Target, cytochrome c from Ottowia sp.: MSARRIRVAHGALWLAAATACAGALAQEPDFAAPGKKLFVEGVPGQVNCALCHVLEHAGSQGPVGPNLNELGPDEERVRKAVRNGIGPMPAFSWLSDDQVTLLARYVAWASKPR

Starting antibody Fv: VH: DVQLQESGPSLVKPSQTLSLTCSVTGDSIESGVWSWIRKFPGNRLEYMGFVLINDYTGYNPSLKSRISITRDTSKNQYYLDLNSVTTEDTATYYCANGFLDYWGQGTLVTVSA VL: DIVLTQSPATLSVTPGNSVSLSCRASQSVYSSVHWYQQKSHESPRLLIKYASKLESGIPSRFSGSGSGTDFTLSINSVETEDFGMYFCQQSFEQPHTFGGGTKLEIK

In silico complex, binder last:
Amino acid sequence: MSARRIRVAHGALWLAAATACAGALAQEPDFAAPGKKLFVEGVPGQVNCALCHVLEHAGSQGPVGPNLNELGPDEERVRKAVRNGIGPMPAFSWLSDDQVTLLARYVAWASKPR
Amino acid sequence: DVQLQESGPSLVKPSQTLSLTCSVTGDSIESGVWSWIRKFPGNRLEYMGFVLINDYTGYNPSLKSRISITRDTSKNQYYLDLNSVTTEDTATYYCANGFLDYWGQGTLVTVSA
Amino acid sequence: DIVLTQSPATLSVTPGNSVSLSCRASQSVYSSVHWYQQKSHESPRLLIKYASKLESGIPSRFSGSGSGTDFTLSINSVETEDFGMYFCQQSFEQPHTFGGGTKLEIK
């Protein structure tokens, strides 16, 4: 009669620890990694966004365009600027529509406060 | 450390082209942004423009029809050409990097008949 | 073009006293204002980047503040080597522009 088994807490602890480890990894939108790559690397031999713009998520410090974290552009503003150019920023006519959309989503997301 | 040095004529006649060279040491001009600035008599500074990869440029609109900034990466030099100068183009001309934290010593160019 | 208005045009100070120099932008430039010192026969020297970030090698008696349209460069306990011209510059929008300068001179 004297033996009472204590066994349930260890199972719950292991499951909670596994969930906590997965939750500790920061989750970004699907477009963040490819968007950053396109922003920083661009297309070989062509101007890229990082040369001219500060965007903290991308780690860029380009000095001649506006700081995108301060500007905080929405997707439509980014899309228009990339497609058509604005002032000394050229139209990025070598980018596909999908690439322009990727940049627009990435920059709009990355430029906002988190 | 990065060093920039301007060279070119100190006297140019009206209607001619002012041509200056910036020689860069301590860094490659193949990447980055490279600028020209001038200082008029009376201490007014004017950002003239820049050049970067694939010879992409951005010019001050006040100079757009007259200015050309080019580069030669094999010599690690970049250049300013300013066409059709007048006496109002008399200034000290500086080359500088994109953040304007490294400047050449400046060269005075006088435009006079 | 974004106009930067610096005031005063000339500021006379006795060494050891503190001063503040003003730069006002014609529209918001957020924090994209930088401060330069230029002494006679020298090139401009960057002191402060992005309104308040002190450049490496610049004495801590220099500080910057402001955002939007109003910016201040402060010099605590002015030293004799501080006399010269001070310019603000905005990098938010092309063409980049400079203020007209403040001359800091000995009283």

The site is made mostly of target loops. At its centre, target V64 lies against VH V33, VH F50 and VL H96, and its backbone hydrogen-bonds to VL Q94 and VL H96. CDR-H2 covers a nonpolar patch of target V47, L51 and P90, CDR-H3 meets target Q61 and P63, and CDR-L1 hydrogen-bonds to target E70 on a helix.

Numbering is sequential along each chain, and residues without a VH or VL label belong to the target. All structures and binding changes are computed, not measured, and reflect how a predictive model judges each variant's interface.

The first mutant, F to H at VH position 99, is predicted to improve binding and becomes the parent, the best design so far on which later mutants are built. Histidine rests against Q61 and P63 as phenylalanine does, while V64 loses its contact with VH V33 and its hydrogen bond with VL H96. A smaller, polar ring may suit the neighbouring glutamine, though the contacts alone do not explain the gain.

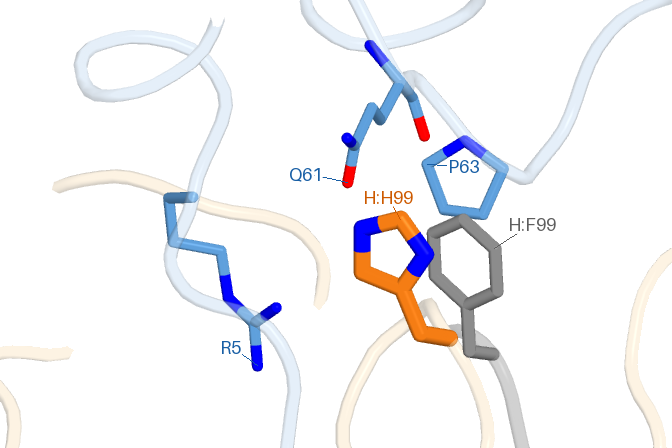
F to H at VH position 99, with the old side chain in gray, the new one in orange and target R5, Q61 and P63 in blue. Dashes in these pictures mark polar contacts in a single prediction; some don't hold up in repeat predictions, and the text doesn't count them.

Combining G to N at VH position 98 with Y to V at VL position 30 is predicted to be very damaging. VH 98 still only grazes P63, and the valine still touches E70. VL F92 leaves P66, and new contacts elsewhere with Q61, V54 and V64 do not compensate. CDR-H3 may need glycine's flexibility, or E70 may prefer the broad tyrosine ring.

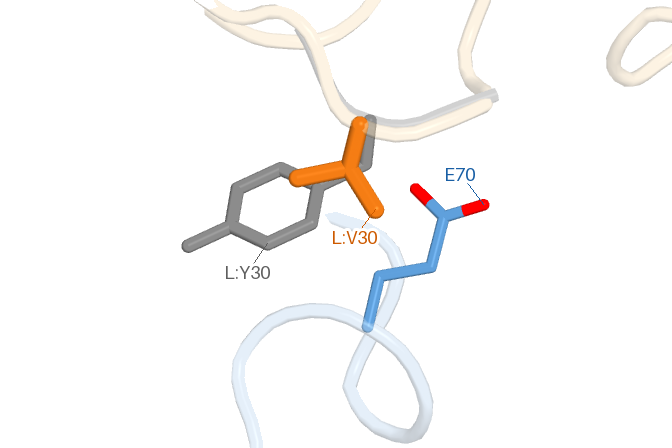
Y to V at VL position 30, beside target E70.

With I to F at VH position 53 and S to N at VL position 32, the Fv is predicted to bind far more weakly. Phenylalanine adds Q46 and L51 to the isoleucine's contacts with G45 and V47, and asparagine keeps the hydrogen bond to E70. However, VH L52 loses V47 and VH N54 loses its hydrogen bond to Q46. The rigid ring may displace its neighbours, although the asparagine could also be at fault.

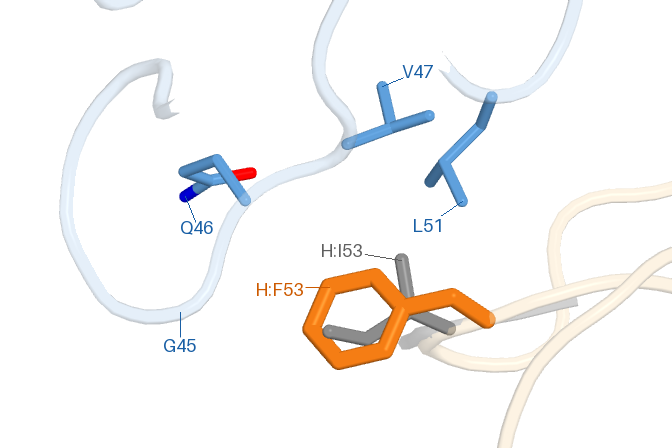
I to F at VH position 53, with target G45, Q46, V47 and L51.

Two VL replacements, V to I at position 29 and K to N at position 49, are predicted to be harmless but bring no gain, so the parent stays. VL 29 only skims E70 with either side chain, and framework position VL 49 has no steady target contact before or after. That peripheral placement fits the result, although VH V33 does lose contact with P63.

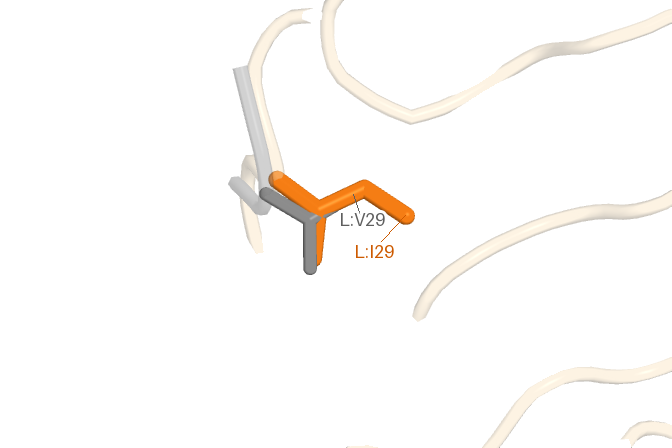
V to I at VL position 29, with no target residue close enough to be drawn.

The mutant with F to W at VH position 50 and I to M at VH position 53 is predicted to boost binding, and both replacements are carried forward. Tryptophan keeps V64 and extends to P88. Methionine keeps G45 and V47 and adds Q46 and L51, perhaps because its flexible chain can follow the loop. VH N54 gains a hydrogen bond to the G45 backbone, and V64 recovers its VH V33 contact and VL H96 hydrogen bond. This pairing cannot show which replacement contributes more.

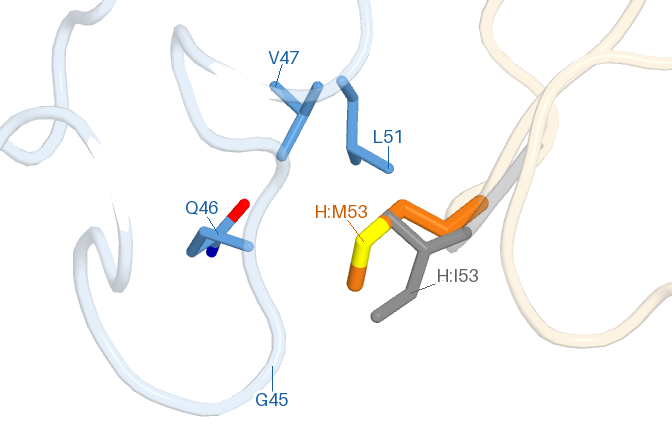
I to M at VH position 53, with target G45, Q46, V47 and L51.

S to R at VH position 31, together with Q to L at VL position 94, is predicted to impair binding. Neither residue at VH 31 engages the target steadily. Leucine preserves the glutamine's contact with P88, but its side chain cannot hydrogen-bond to the V64 backbone, which is the likelier source of the loss.

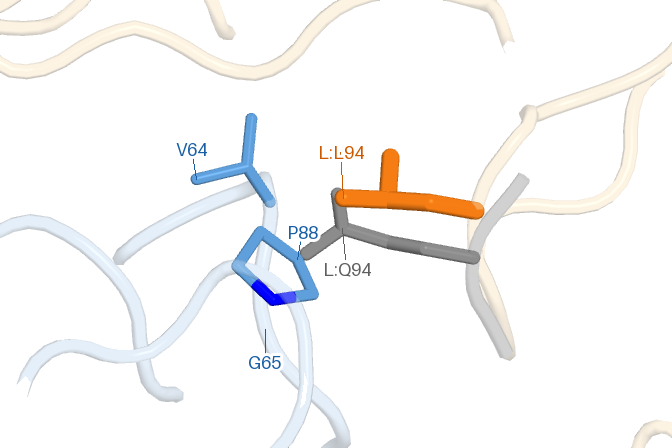
Q to L at VL position 94, near target V64, G65 and P88.

On its own, G to D at VH position 58 is predicted to be harmful. Glycine hardly reaches P88, whereas aspartate settles against it, and VH W50 loses its own contact with that proline. In this parent, trading an aromatic face for a carboxylate beside a nonpolar ring appears to be a poor exchange.

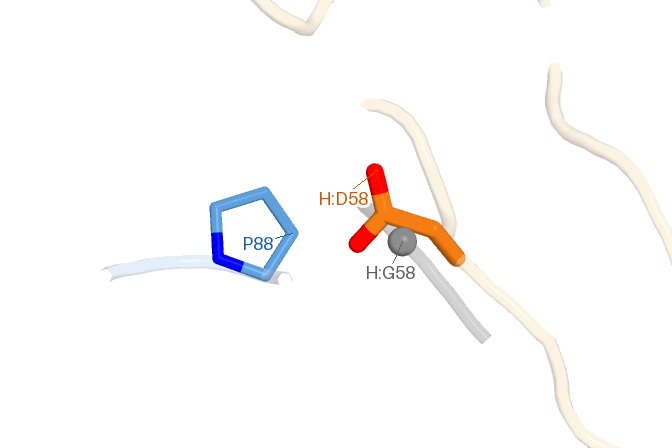
G to D at VH position 58, beside target P88.

Weaker binding is predicted for L to M at VH position 52 with T to K at VH position 57. The leucine lies against V47, while methionine shifts to L51 and C52. VH 57 stays at the fringe of P88 either way. The branched leucine may fit this patch better, but a cost from the added charge cannot be excluded.

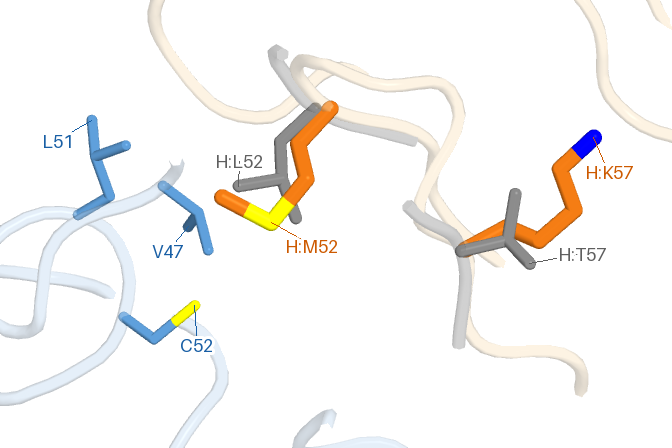
L to M at VH position 52 and T to K at VH position 57, with target V47, L51 and C52.

V to M at VH position 33 plus S to K at VL position 32 is predicted to diminish binding sharply. In the parent, the valine sits against P63 and V64 and the serine hydrogen-bonds to E70. The mutant cannot be placed reliably on the target, so its contacts are unknown. Crowding is plausible, since long side chains replace short ones already in contact, even though lysine complements the charge of E70.

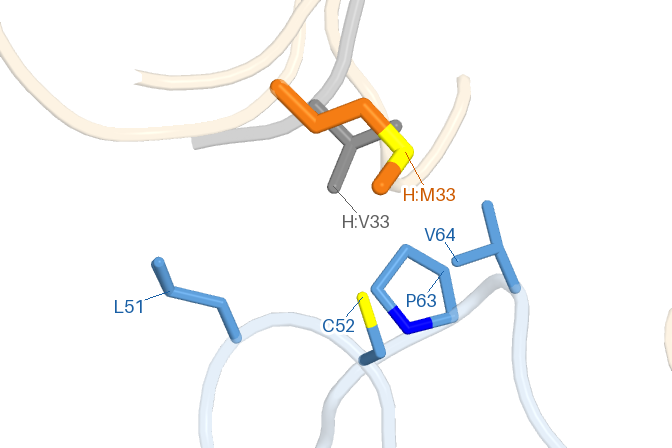
V to M at VH position 33, with target L51, C52, P63 and V64.

The next mutant, Y to N at VH position 56 with S to D at VL position 91, is predicted to bind more weakly. Tyrosine covers V47, P90 and W94, whereas asparagine only brushes the first two, and Q46 loses its contacts with VH M53 and VH N54. VL 91 remains marginal to P63 and G65, while VL F92 picks up L71. Lost nonpolar cover is a reasonable explanation, though the aspartate may contribute.

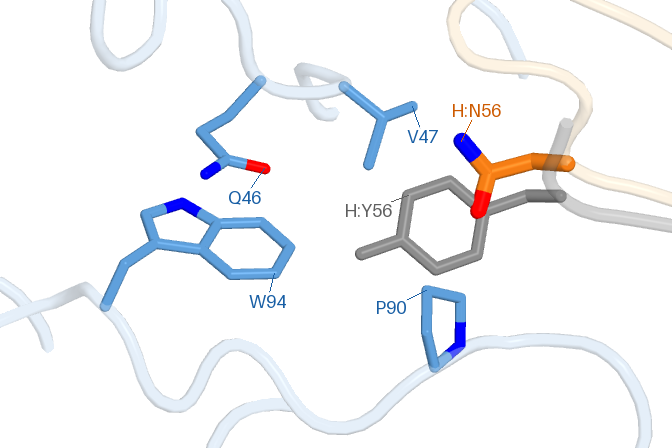
Y to N at VH position 56, with target Q46, V47, P90 and W94.

Pairing Y to W at VH position 56 with Y to L at VL position 50 is predicted to be damaging. Tryptophan keeps V47, P90 and W94 and adds target F92, while VL 50 gives up a faint contact with V54. Meanwhile VH W50 loses P88, and VL H96 loses its hydrogen bond to V64. The extra reach at the edge may come at the expense of the centre.

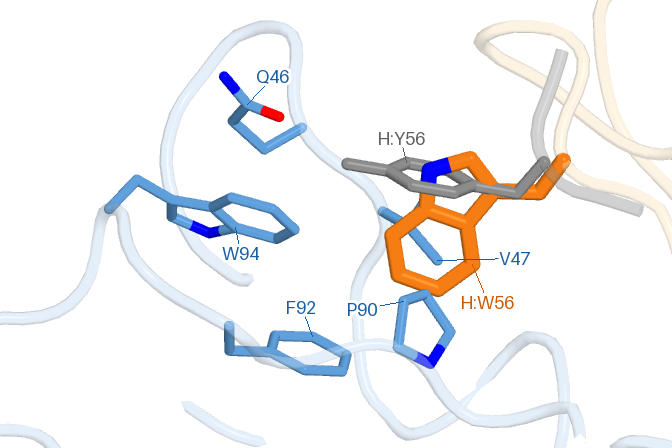
Y to W at VH position 56, with target V47, P90, F92 and W94.

G to D at VH position 32 and S to Y at VL position 91 are together predicted to impair binding. The glycine lightly touches L51 and the serine P63 and G65, but neither new residue holds a steady contact. The hydrogen bonds from VH N54 to Q46 and from VL H96 to V64 also disappear, suggesting an indirect disturbance of the binding loops.

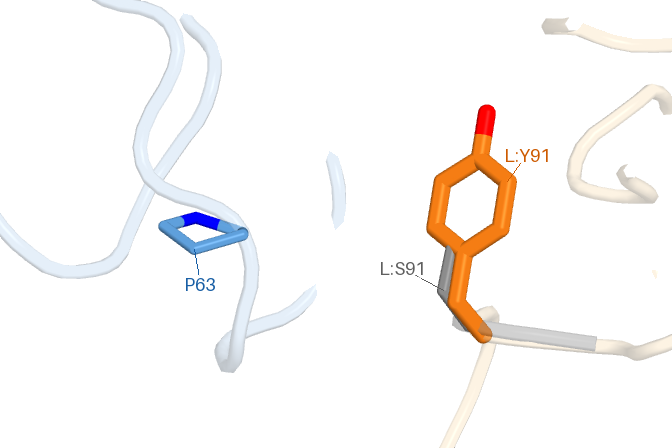
S to Y at VL position 91, near target P63.

G to L at VH position 32 with Y to I at VH position 56 is predicted to be advantageous, and this mutant becomes the parent. Leucine makes no steady target contact where glycine grazes L51. Isoleucine keeps V47 and P90 but gives up W94, and VH M53 loses L51. These contacts do not explain the gain. A compact hydrophobe may fit V47 and P90 well, or the leucine may steady CDR-H1.

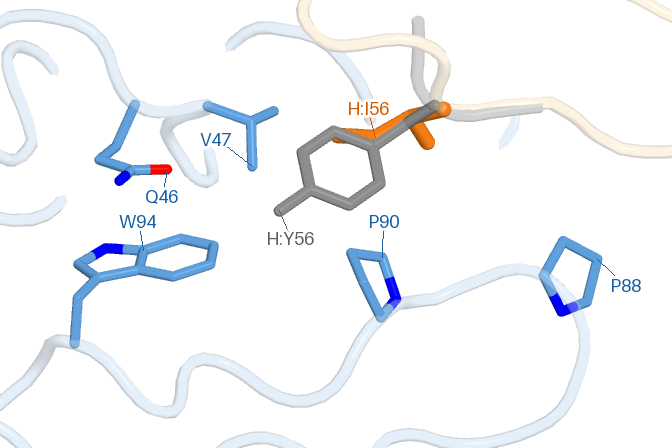
Y to I at VH position 56, with target V47, P88, P90 and W94.

G to D at VH position 58, now with S to R at VL position 91, is predicted to be tolerated, with binding about level, and the parent is retained. Aspartate again moves against P88, and arginine, like serine, only skims P63 and G65. This time VH W50 loses no contact. Either the arginine or the changed parent may offset the aspartate's earlier cost.

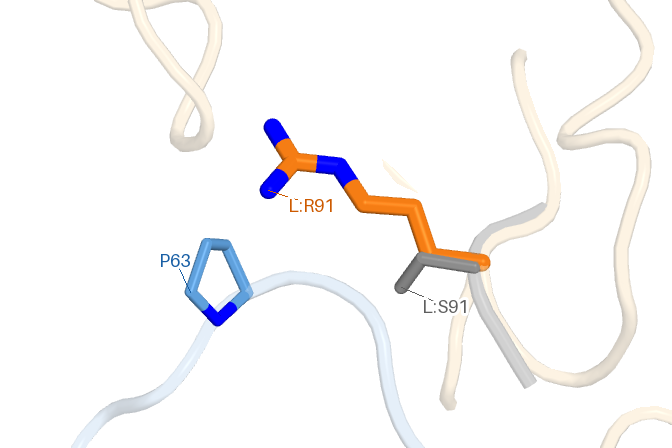
S to R at VL position 91, near target P63.

Bringing together L to M at VH position 52 and Q to L at VL position 94 is predicted to be severely harmful. Methionine adds V47 and C52 to the leucine's L51 contact, and VH M53 regains L51. Yet VL 94 loses its hydrogen bond to the V64 backbone and now scarcely reaches V64 or P88. Added nonpolar contact seems unable to make up for that bond, although neither replacement is tested alone.

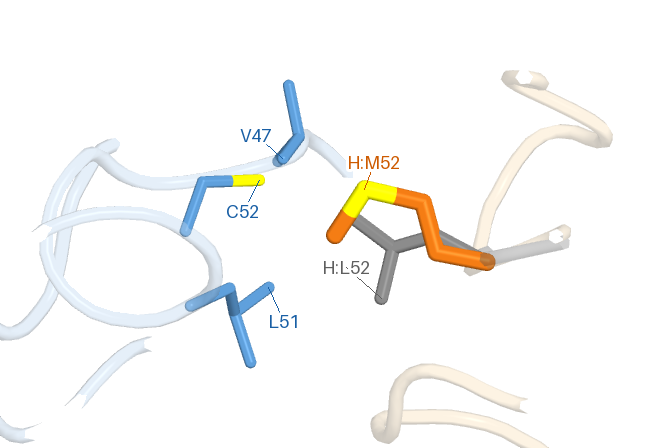
L to M at VH position 52, with target V47, L51 and C52.

M to I at VH position 53, a return to the starting residue, is predicted to diminish binding. Methionine touches Q46 and V47, while isoleucine reaches only V47. This single replacement shows that the methionine contributes in the model, probably through its longer reach along the loop.

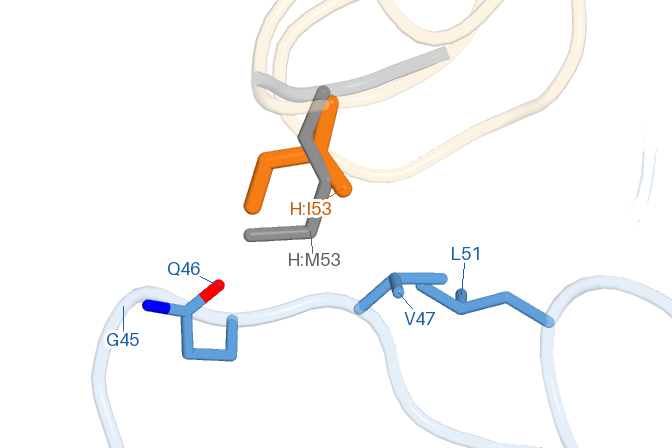
M to I at VH position 53, with target G45, Q46, V47 and L51.

The mutant carrying S to R at VH position 31 and F to T at VL position 92 is predicted to bind more tightly, and both replacements are kept. Serine grazes L51, and arginine extends that light contact to Q46 and N48. Threonine, like phenylalanine, stays at the margin of P66 and E70. Such faint contacts leave the gain unexplained, and neither replacement can take sole credit.

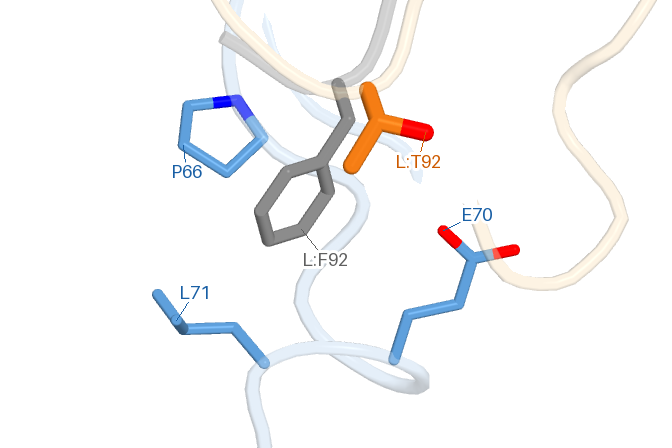
F to T at VL position 92, with target P66, E70 and L71.

This last mutant is the best design overall, with a confidently modelled interface and far stronger predicted binding than the start. Its new residues are VH R31, VH L32, VH W50, VH M53, VH I56, VH H99 and VL T92.

Final Fv: VH: DVQLQESGPSLVKPSQTLSLTCSVTGDSIERLVWSWIRKFPGNRLEYMGWVLMNDITGYNPSLKSRISITRDTSKNQYYLDLNSVTTEDTATYYCANGHLDYWGQGTLVTVSA VL: DIVLTQSPATLSVTPGNSVSLSCRASQSVYSSVHWYQQKSHESPRLLIKYASKLESGIPSRFSGSGSGTDFTLSINSVETEDFGMYFCQQSTEQPHTFGGGTKLEIK

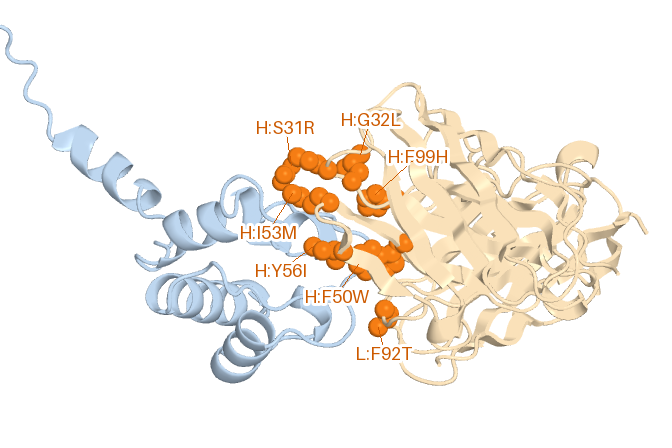
The final complex, with the target in pale blue, the binder in pale orange and side chains that differ from the start as orange spheres.

The predictions favor a binder that encloses target P63 and V64 while hydrogen-bonding to the backbone of that loop. This means a small hydrophobe like VH V33, rings like VH W50 and VL H96, and an amide like VL Q94 for the V64 backbone. At VH 99, histidine is preferred to phenylalanine, and in the final model it hydrogen-bonds to the Q61 backbone.

On one flank, the predictions favor medium-sized nonpolar side chains: VH L52 against L51, flexible VH M53 along Q46, V47 and L51, and VH I56 against V47 and P90. VH N54 adds a hydrogen bond to the G45 backbone. On the other flank, E70 is held by the VL Y30 ring, the VL S31 backbone and the small, polar VL S32.

The models argue against removing the VL 94 amide, lengthening VH 33 or VL 32, changing VH G98 or VL Y30, and placing methionine at VH 52 or asparagine or tryptophan at VH 56. All of these cautions rest on paired replacements. Aspartate at VH 58 brings no predicted benefit in either setting. Extra contact alone is a poor guide, since several mutants that touch more of the target lose existing hydrogen bonds and are predicted to bind more weakly.